# Editing a minibinder against a Photobacterium DNAase

The site on this Photobacterium DNAase mixes exposed strand backbone, nonpolar patches and charged side chains. A binder must cover the oily parts while replacing the water it strips from the polar ones. No assay has been run: all structures and binding outcomes here are computational predictions, not measurements.

Target sequence, possibly a single domain: MSEITFHVVRAGTPDIHSHLSRLAEAFVSVHDGDADYSDMLDGIHSGEVSVYHLTGDGVDLTLAGEIVDDAYFIWAVCGRGLRPAIAELSRRVSELGLSALTCGTGKPSAARLYRQALGAVTTHTDEHTNGQQTTWHRLEVVHG

Starting binder, a 63-residue miniprotein: MDEELDYDTLQFLLSFWPEMTPEEREQLKEVVKEQYGLVVDEDGQIYVFFFSPRSRRYARRRR

The two are predicted to dock like this:
Amino acid sequence: MSEITFHVVRAGTPDIHSHLSRLAEAFVSVHDGDADYSDMLDGIHSGEVSVYHLTGDGVDLTLAGEIVDDAYFIWAVCGRGLRPAIAELSRRVSELGLSALTCGTGKPSAARLYRQALGAVTTHTDEHTNGQQTTWHRLEVVHG
Amino acid sequence: MDEELDYDTLQFLLSFWPEMTPEEREQLKEVVKEQYGLVVDEDGQIYVFFFSPRSRRYARRRR
Repeated sequence: MSEITFHVVRAGTPDIHSHLSRLAEAFVSVHDGDADYSDMLDGIHSGEVSVYHLTGDGVDLTLAGEIVDDAYFIWAVCGRGLRPAIAELSRRVSELGLSALTCGTGKPSAARLYRQALGAVTTHTDEHTNGQQTTWHRLEVVHG
Repeated sequence: MDEELDYDTLQFLLSFWPEMTPEEREQLKEVVKEQYGLVVDEDGQIYVFFFSPRSRRYARRRR
């Protein structure tokens, strides 16, 4: 039984700055990361992107995400306890009537992690003009 | 030996973190970094930091 708590991190509260700084580390490792981070911030300020701090059961993780169509799209994740955190998120996403978690990455190592550790299926690969690839991933959530 | 470690094997090895020597810990940190681009903290936990890049698929689908 999981004892993971979702703490909503609201844009108007003082603690959001530490969580945003934490998430910013995810964007430092890639080209165009500043632009992607800025887009996430716009979504957070508009209210389209939610920020959660997941704690408990060995988890300490900040997550930003958005409902897109029938799925919960993960903008960014930073912290510890990824596997149990995703399991709990999947349960909550299923309770909302959504079908899946989705994400993308330009890093082959992250794509391997998504496939091996989380069981997410690669759904599409984009090949960019600079030779870089973005892989897109989907993890179906179980209802019932 | 030529194959990359899978994630489950890596997690099993990390379960022995408290019993590892500092040299063994450093070697394992390098494997995790090379294979997954991740950091192992002082407690032997994998620390993730991922983001999804911009895409027309996620950004504008639900306007």

The binder's second strand pairs with the target's backbone at Val77 and Gly79, with binder helices on either side.

## Ser52→Val

The Ser52→Val variant's affinity is estimated to be lower than that of the starting design. Binder Ser52, in the loop after the pairing strand, rests against target Phe73 and hydrogen-bonds to the backbone of Ile74, Trp75 and Gly104. With valine, the model cannot place the binder reliably. A branched side chain without a hydroxyl probably suits this polar niche poorly.

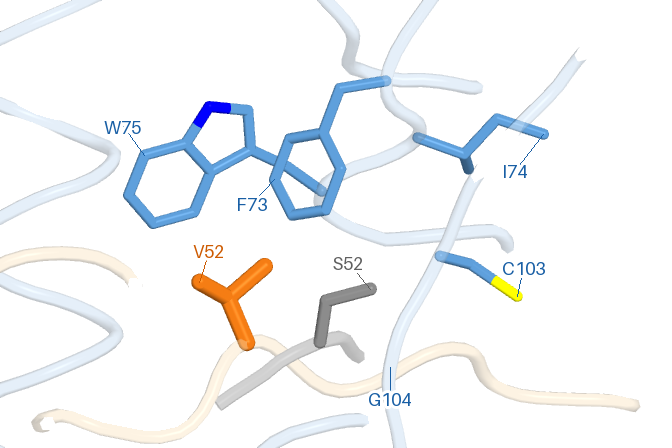
Ser52→Val near target Phe73, Ile74, Trp75 and Gly104, with the old side chain gray, the new one orange and target residues blue. Throughout, dashed lines are the polar contacts of just the one model drawn; some don't hold up in repeat predictions, and the text doesn't count them.

## Tyr47→Glu, Phe50→Ala and Ser52→Ala

Predicted affinity after these edits stands below that of the best design so far. On the binder's strand, Tyr47 hydrogen-bonds to target Arg22 and Phe50 leans on target Leu113 and Tyr114. The variant has no dependable placement. Alanine removes the Ser52 hydroxyl, a plausible cost, but the edits cannot be separated.

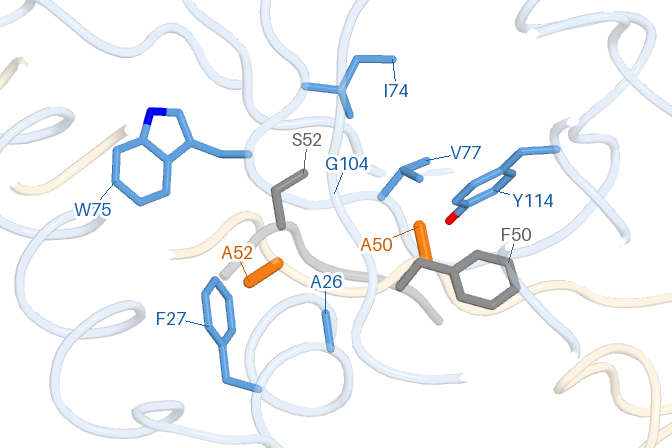
Phe50→Ala and Ser52→Ala near target Ile74, Trp75, Val77 and Tyr114.

## Tyr7→Gln, Leu38→Ala and Phe49→Glu

Let's talk about this trio. It leaves predicted binding about the same and is not kept. Gln7, in the binder's first helix, still meets target Arg83 and Ala117 but loses Leu113, which binder Ala38 only grazes. Binder Glu49 keeps target Ala26 and adds Cys78. Binder Asp8 and Arg61 lose their salt bridges, so these outlying contacts seem dispensable here.

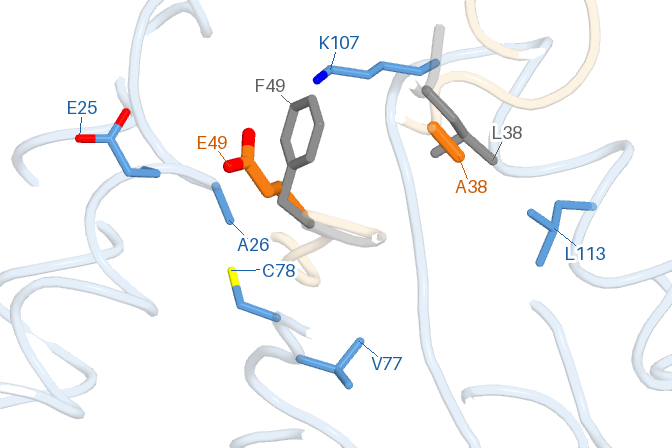
Phe49→Glu and Leu38→Ala near target Ala26, Cys78 and Leu113.

## Phe51→Ser, Ser52→Tyr and Pro53→Met

This variant's affinity is estimated to be lower than that of the best design so far. Binder Phe51 originally covers target Ala26, Phe27 and Val30, while Pro53 sits against target Gly104, Thr105 and Thr134. No convincing complex emerges. Tyrosine may crowd the serine's niche, though its neighbors change too.

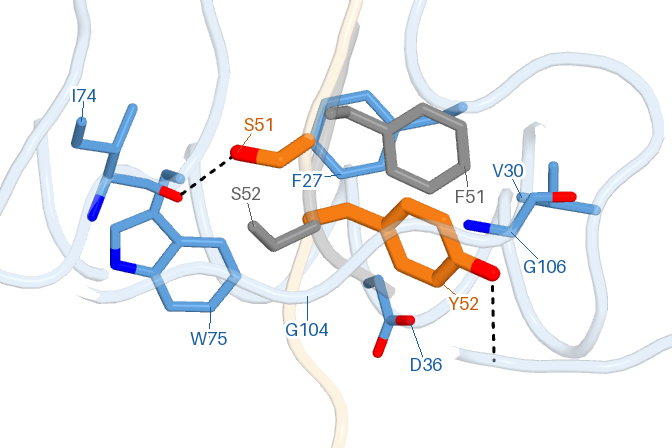
Ser52→Tyr and Phe51→Ser near target Phe27, Val30, Trp75 and Gly104.

## Asp8→Trp, Phe51→Ile and Arg54→Glu

Modelled affinity after these edits falls below that of the best design so far. They remove the charges that pair binder Asp8 with target Arg83 and binder Arg54 with target Asp39, and reshape the side chain facing target Phe27. The binding mode becomes uncertain, and the old contacts do not identify the cause.

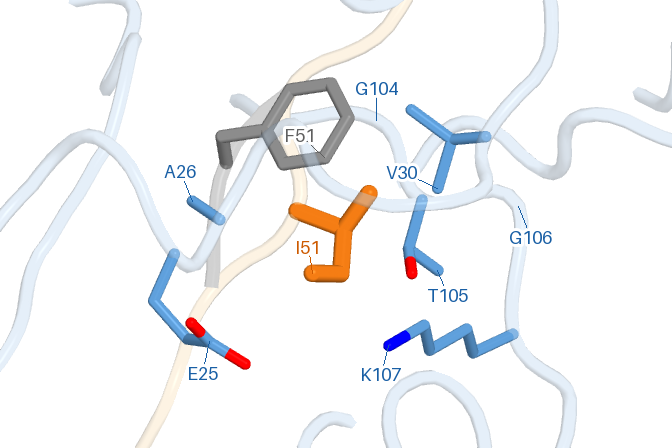
Phe51→Ile near target Glu25, Ala26 and Val30.

## Tyr7→Glu, Tyr47→Arg and Ser52→Ile

Taken together, these edits are predicted to hurt binding. Binder Tyr7 lies against target Leu113 and Ala117, and binder Tyr47 against target Arg80, where another arginine could be repelled. Isoleucine repeats valine's chemistry at binder position 52. Any of these might explain why the model finds no trustworthy arrangement.

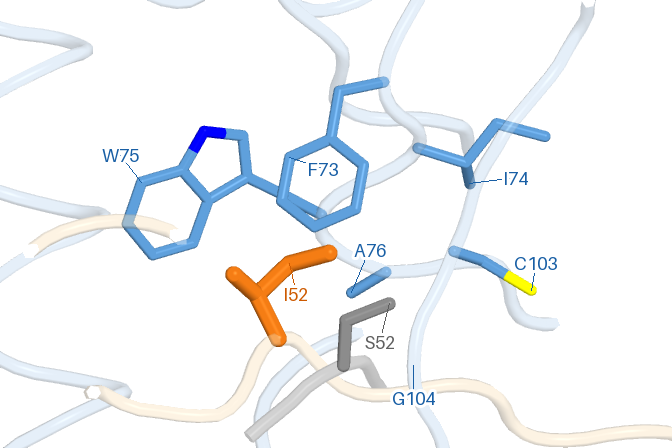
Ser52→Ile near target Phe73, Ile74, Trp75 and Gly104.

## Glu4→Met, Tyr36→His and Asp41→Ser

The variant's affinity is estimated to be lower than that of the best design so far. Binder Glu4 and Asp41 form salt bridges with target Arg112 and Arg80, respectively. Tyr36, in the binder's second helix, covers target Leu113 and hydrogen-bonds to Gln116. Losing both acids and shrinking the ring may all contribute, but the new placement is too uncertain to tell.

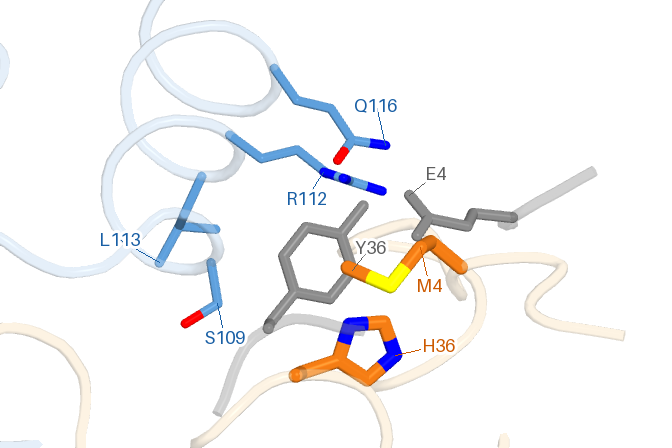
Tyr36→His and Glu4→Met near target Arg112, Leu113 and Gln116.

## Phe50→Glu

Computed affinity after Phe50→Glu stands above that of the best design so far, and the edit is carried forward. The binder residue keeps its backbone hydrogen bond to target Val77, but trades Leu113 and Tyr114 for contact with Ala110 and a salt bridge to Lys107. That charge pair probably outweighs the lost aromatic contact. Elsewhere, binder Val48 gains target Val77, and binder Tyr47 loses its bond to target Arg22.

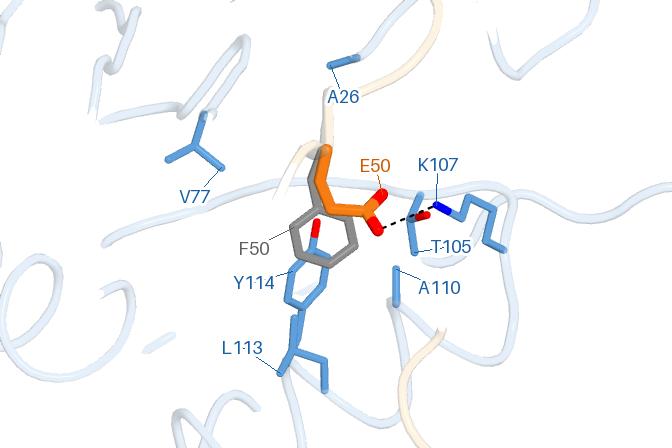
Phe50→Glu near target Val77, Lys107, Ala110, Leu113 and Tyr114.

## Arg61→His

Let's talk about Arg61→His. It makes little difference to predicted binding and is set aside. In the Glu50 design, neither residue at this position in the binder's third helix holds a lasting contact with the target, which probably explains the indifference.

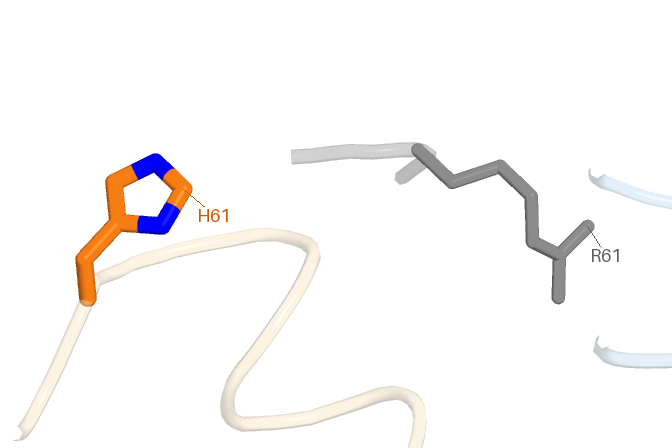
Arg61→His, with the old binder laid onto the new pose and no target residue close enough to draw.

## Ser52→Asn, Arg54→His and Arg62→Asn

This variant's affinity is estimated to be lower than that of the best design so far, and its position on the target is unresolved. Before the edits, binder Arg54 has a backbone hydrogen bond to target Asp36, and binder Arg62 a salt bridge to target Glu66. Asparagine is polar, but may be too long to reproduce the hydrogen bonds of Ser52.

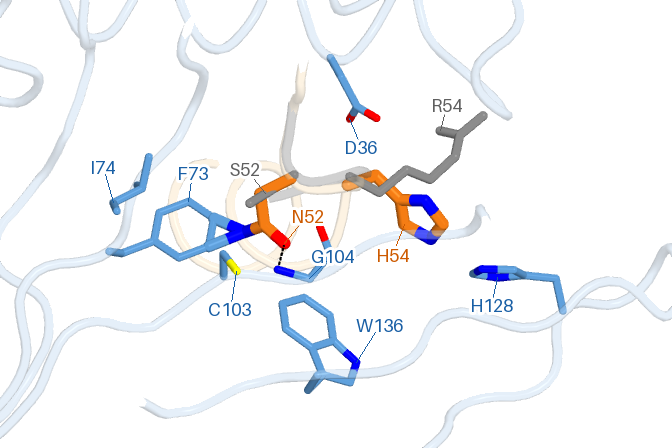
Ser52→Asn and Arg54→His near target Asp36, Ile74, Gly104 and His128.

## Tyr36→Lys, Ile46→Val and Ser52→Thr

Predicted affinity after these edits stands far below that of the best design so far, with no reliable complex. Binder Ile46 only skims the target's Gly79–Gly81 loop, so the other edits are likelier causes. Lysine replaces the ring beside target Arg112 with a like charge, while threonine keeps serine's hydroxyl but adds a methyl that may not fit.

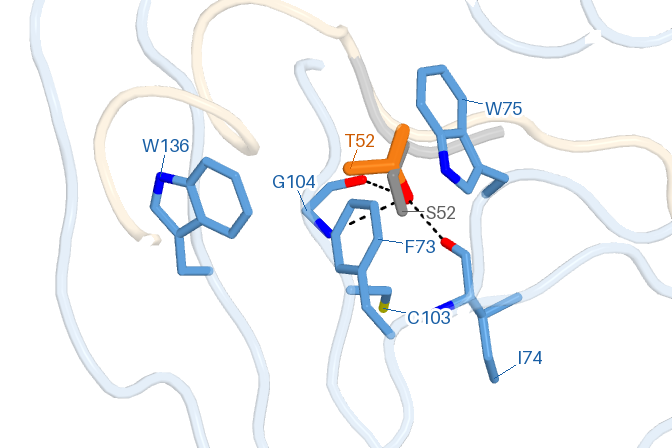
Ser52→Thr near target Phe73, Ile74, Trp75 and Gly104.

## Tyr36→Ala, Tyr47→Arg and Tyr58→Glu

This combination is predicted to hurt binding badly. It strips three binder rings from the target: Tyr36 from Arg112 and Leu113, Tyr47 from Cys78 through Arg80, and Tyr58 from Val68 and Phe73. The model cannot settle on a placement, perhaps because so much cover disappears at once.

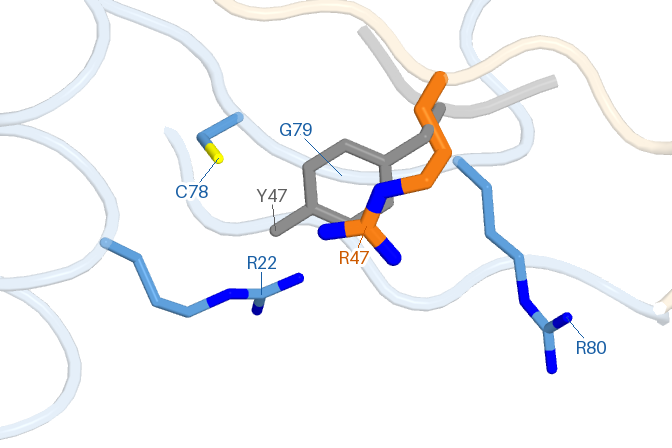
Tyr47→Arg near target Arg22, Cys78, Gly79 and Arg80.

## Gln45→Glu, Ile46→Leu and Phe51→Ser

The variant's affinity is estimated to be far higher than that of the best design so far, and all three edits are kept. Binder Ser51 gives up target Val30, Asp36 and Ala76, stays against Ala26 and Phe27, and adds a hydrogen bond to the Ala26 backbone. Binder Glu45 and Leu46 only brush the target's Arg80 loop, although the added acid may favor that positive region.

The new hydrogen bond is an attractive explanation, but no edit is isolated. Phe51→Ser also appears in an earlier design predicted to bind worse, where Ser52 and Pro53 are replaced.

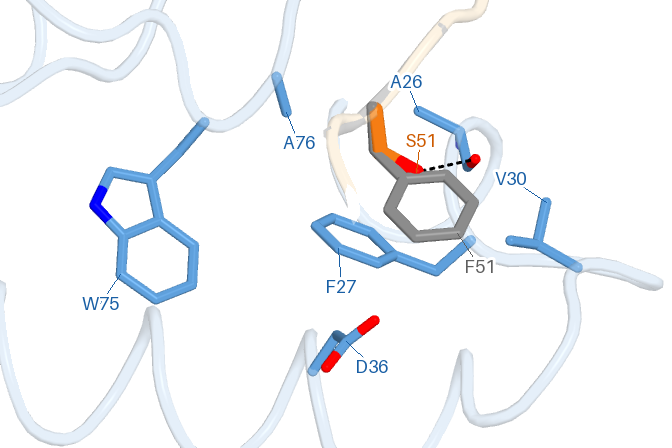
Phe51→Ser near target Ala26, Phe27, Val30 and Asp36.

## Glu24→Gln, Asp43→Glu and Phe49→Tyr

Expected affinity after these edits stands level with that of the best design so far, and they are dropped. Binder positions 24 and 43 make no persistent target contact before or after. Binder Tyr49 meets target Glu25 and Cys78 just as phenylalanine does, so its hydroxyl seems to add little.

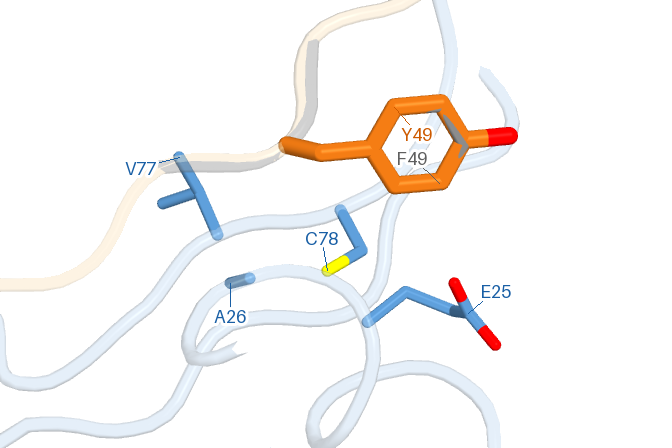
Phe49→Tyr near target Glu25, Ala26 and Cys78.

## Lys33→Ala, Arg54→Glu and Arg56→Ala

Let's talk about these edits. They hardly change predicted binding and are not retained. Binder position 33 remains marginal to target Ser109. Binder Glu54 loses the salt bridge to target Asp39 but makes a backbone hydrogen bond to Asp36, while binder Ala56 settles against target Asp39 and Trp75. The new contacts may offset the loss.

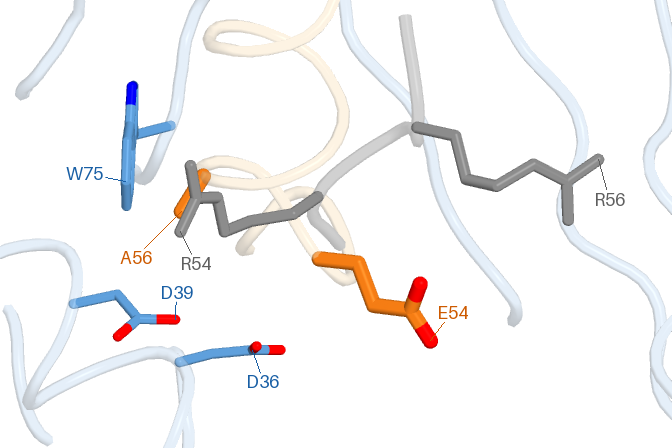
Arg54→Glu and Arg56→Ala near target Asp36, Asp39 and Trp75.

## Tyr47→Glu, Val48→Ile and Ser55→Ala

This variant's affinity is estimated to be higher than that of the best design so far, and the edits are kept. Binder Glu47 forms a salt bridge with target Arg80, as binder Asp43 now does too. Ile48 preserves valine's contacts with target Val77, Cys78 and Leu82 and its backbone bond to Gly79. Binder Ala55 nestles against target Phe73 and Trp75, where serine only grazes Trp136.

Charge pairing and nonpolar contact may both help, despite binder Arg54 losing target Asp39. The earlier predicted loss involving Tyr47→Glu may therefore reflect its companions, Phe50→Ala and Ser52→Ala.

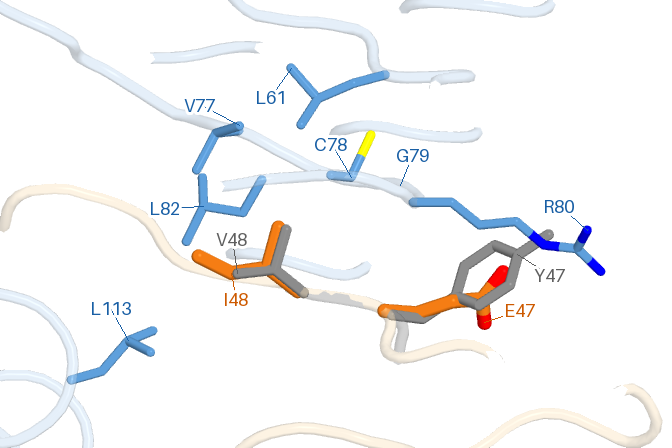
Val48→Ile and Tyr47→Glu near target Val77, Gly79, Arg80 and Leu82.

## The resulting binder

That last design is the best overall, with a confidently modelled interface and far better predicted binding than the start. It carries Gln45→Glu, Ile46→Leu, Tyr47→Glu, Val48→Ile, Phe50→Glu, Phe51→Ser and Ser55→Ala.

Final sequence: MDEELDYDTLQFLLSFWPEMTPEEREQLKEVVKEQYGLVVDEDGELEIFESSPRARRYARRRR

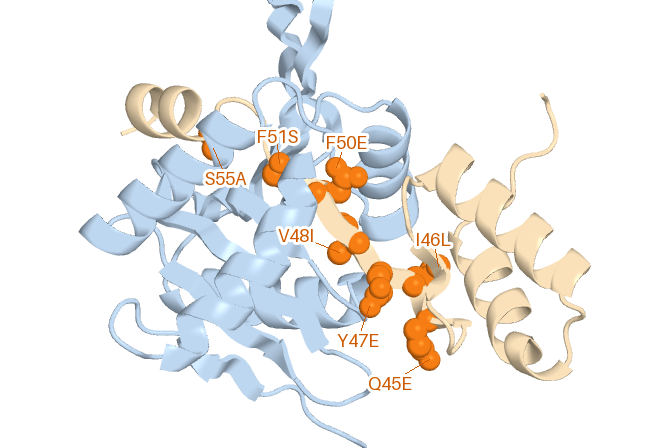
The whole final complex, with the target pale blue, the binder pale orange and side chains that differ from the start as orange spheres.

## What this target wants from a binder

The predictions favor a strand paired through binder positions 48 and 50 with target Gly79 and Val77, followed by binder Ser52. Every design replacing that serine fares worse in the model, although only valine is tried alone.

They also favor acids facing the target's positive charges, most clearly binder Glu50 at target Lys107. Support for acids around target Arg80, binder Ser51 at the target's Ala26 backbone, and the binder's aliphatic Ile48 and small, nonpolar Ala55 comes from combined edits. Binder positions 49, 54 and 61 appear more forgiving.

The same predictions argue against replacing Ser52 and, more tentatively, against putting arginine at binder position 47 or removing the binder's Tyr36 and Tyr58 rings.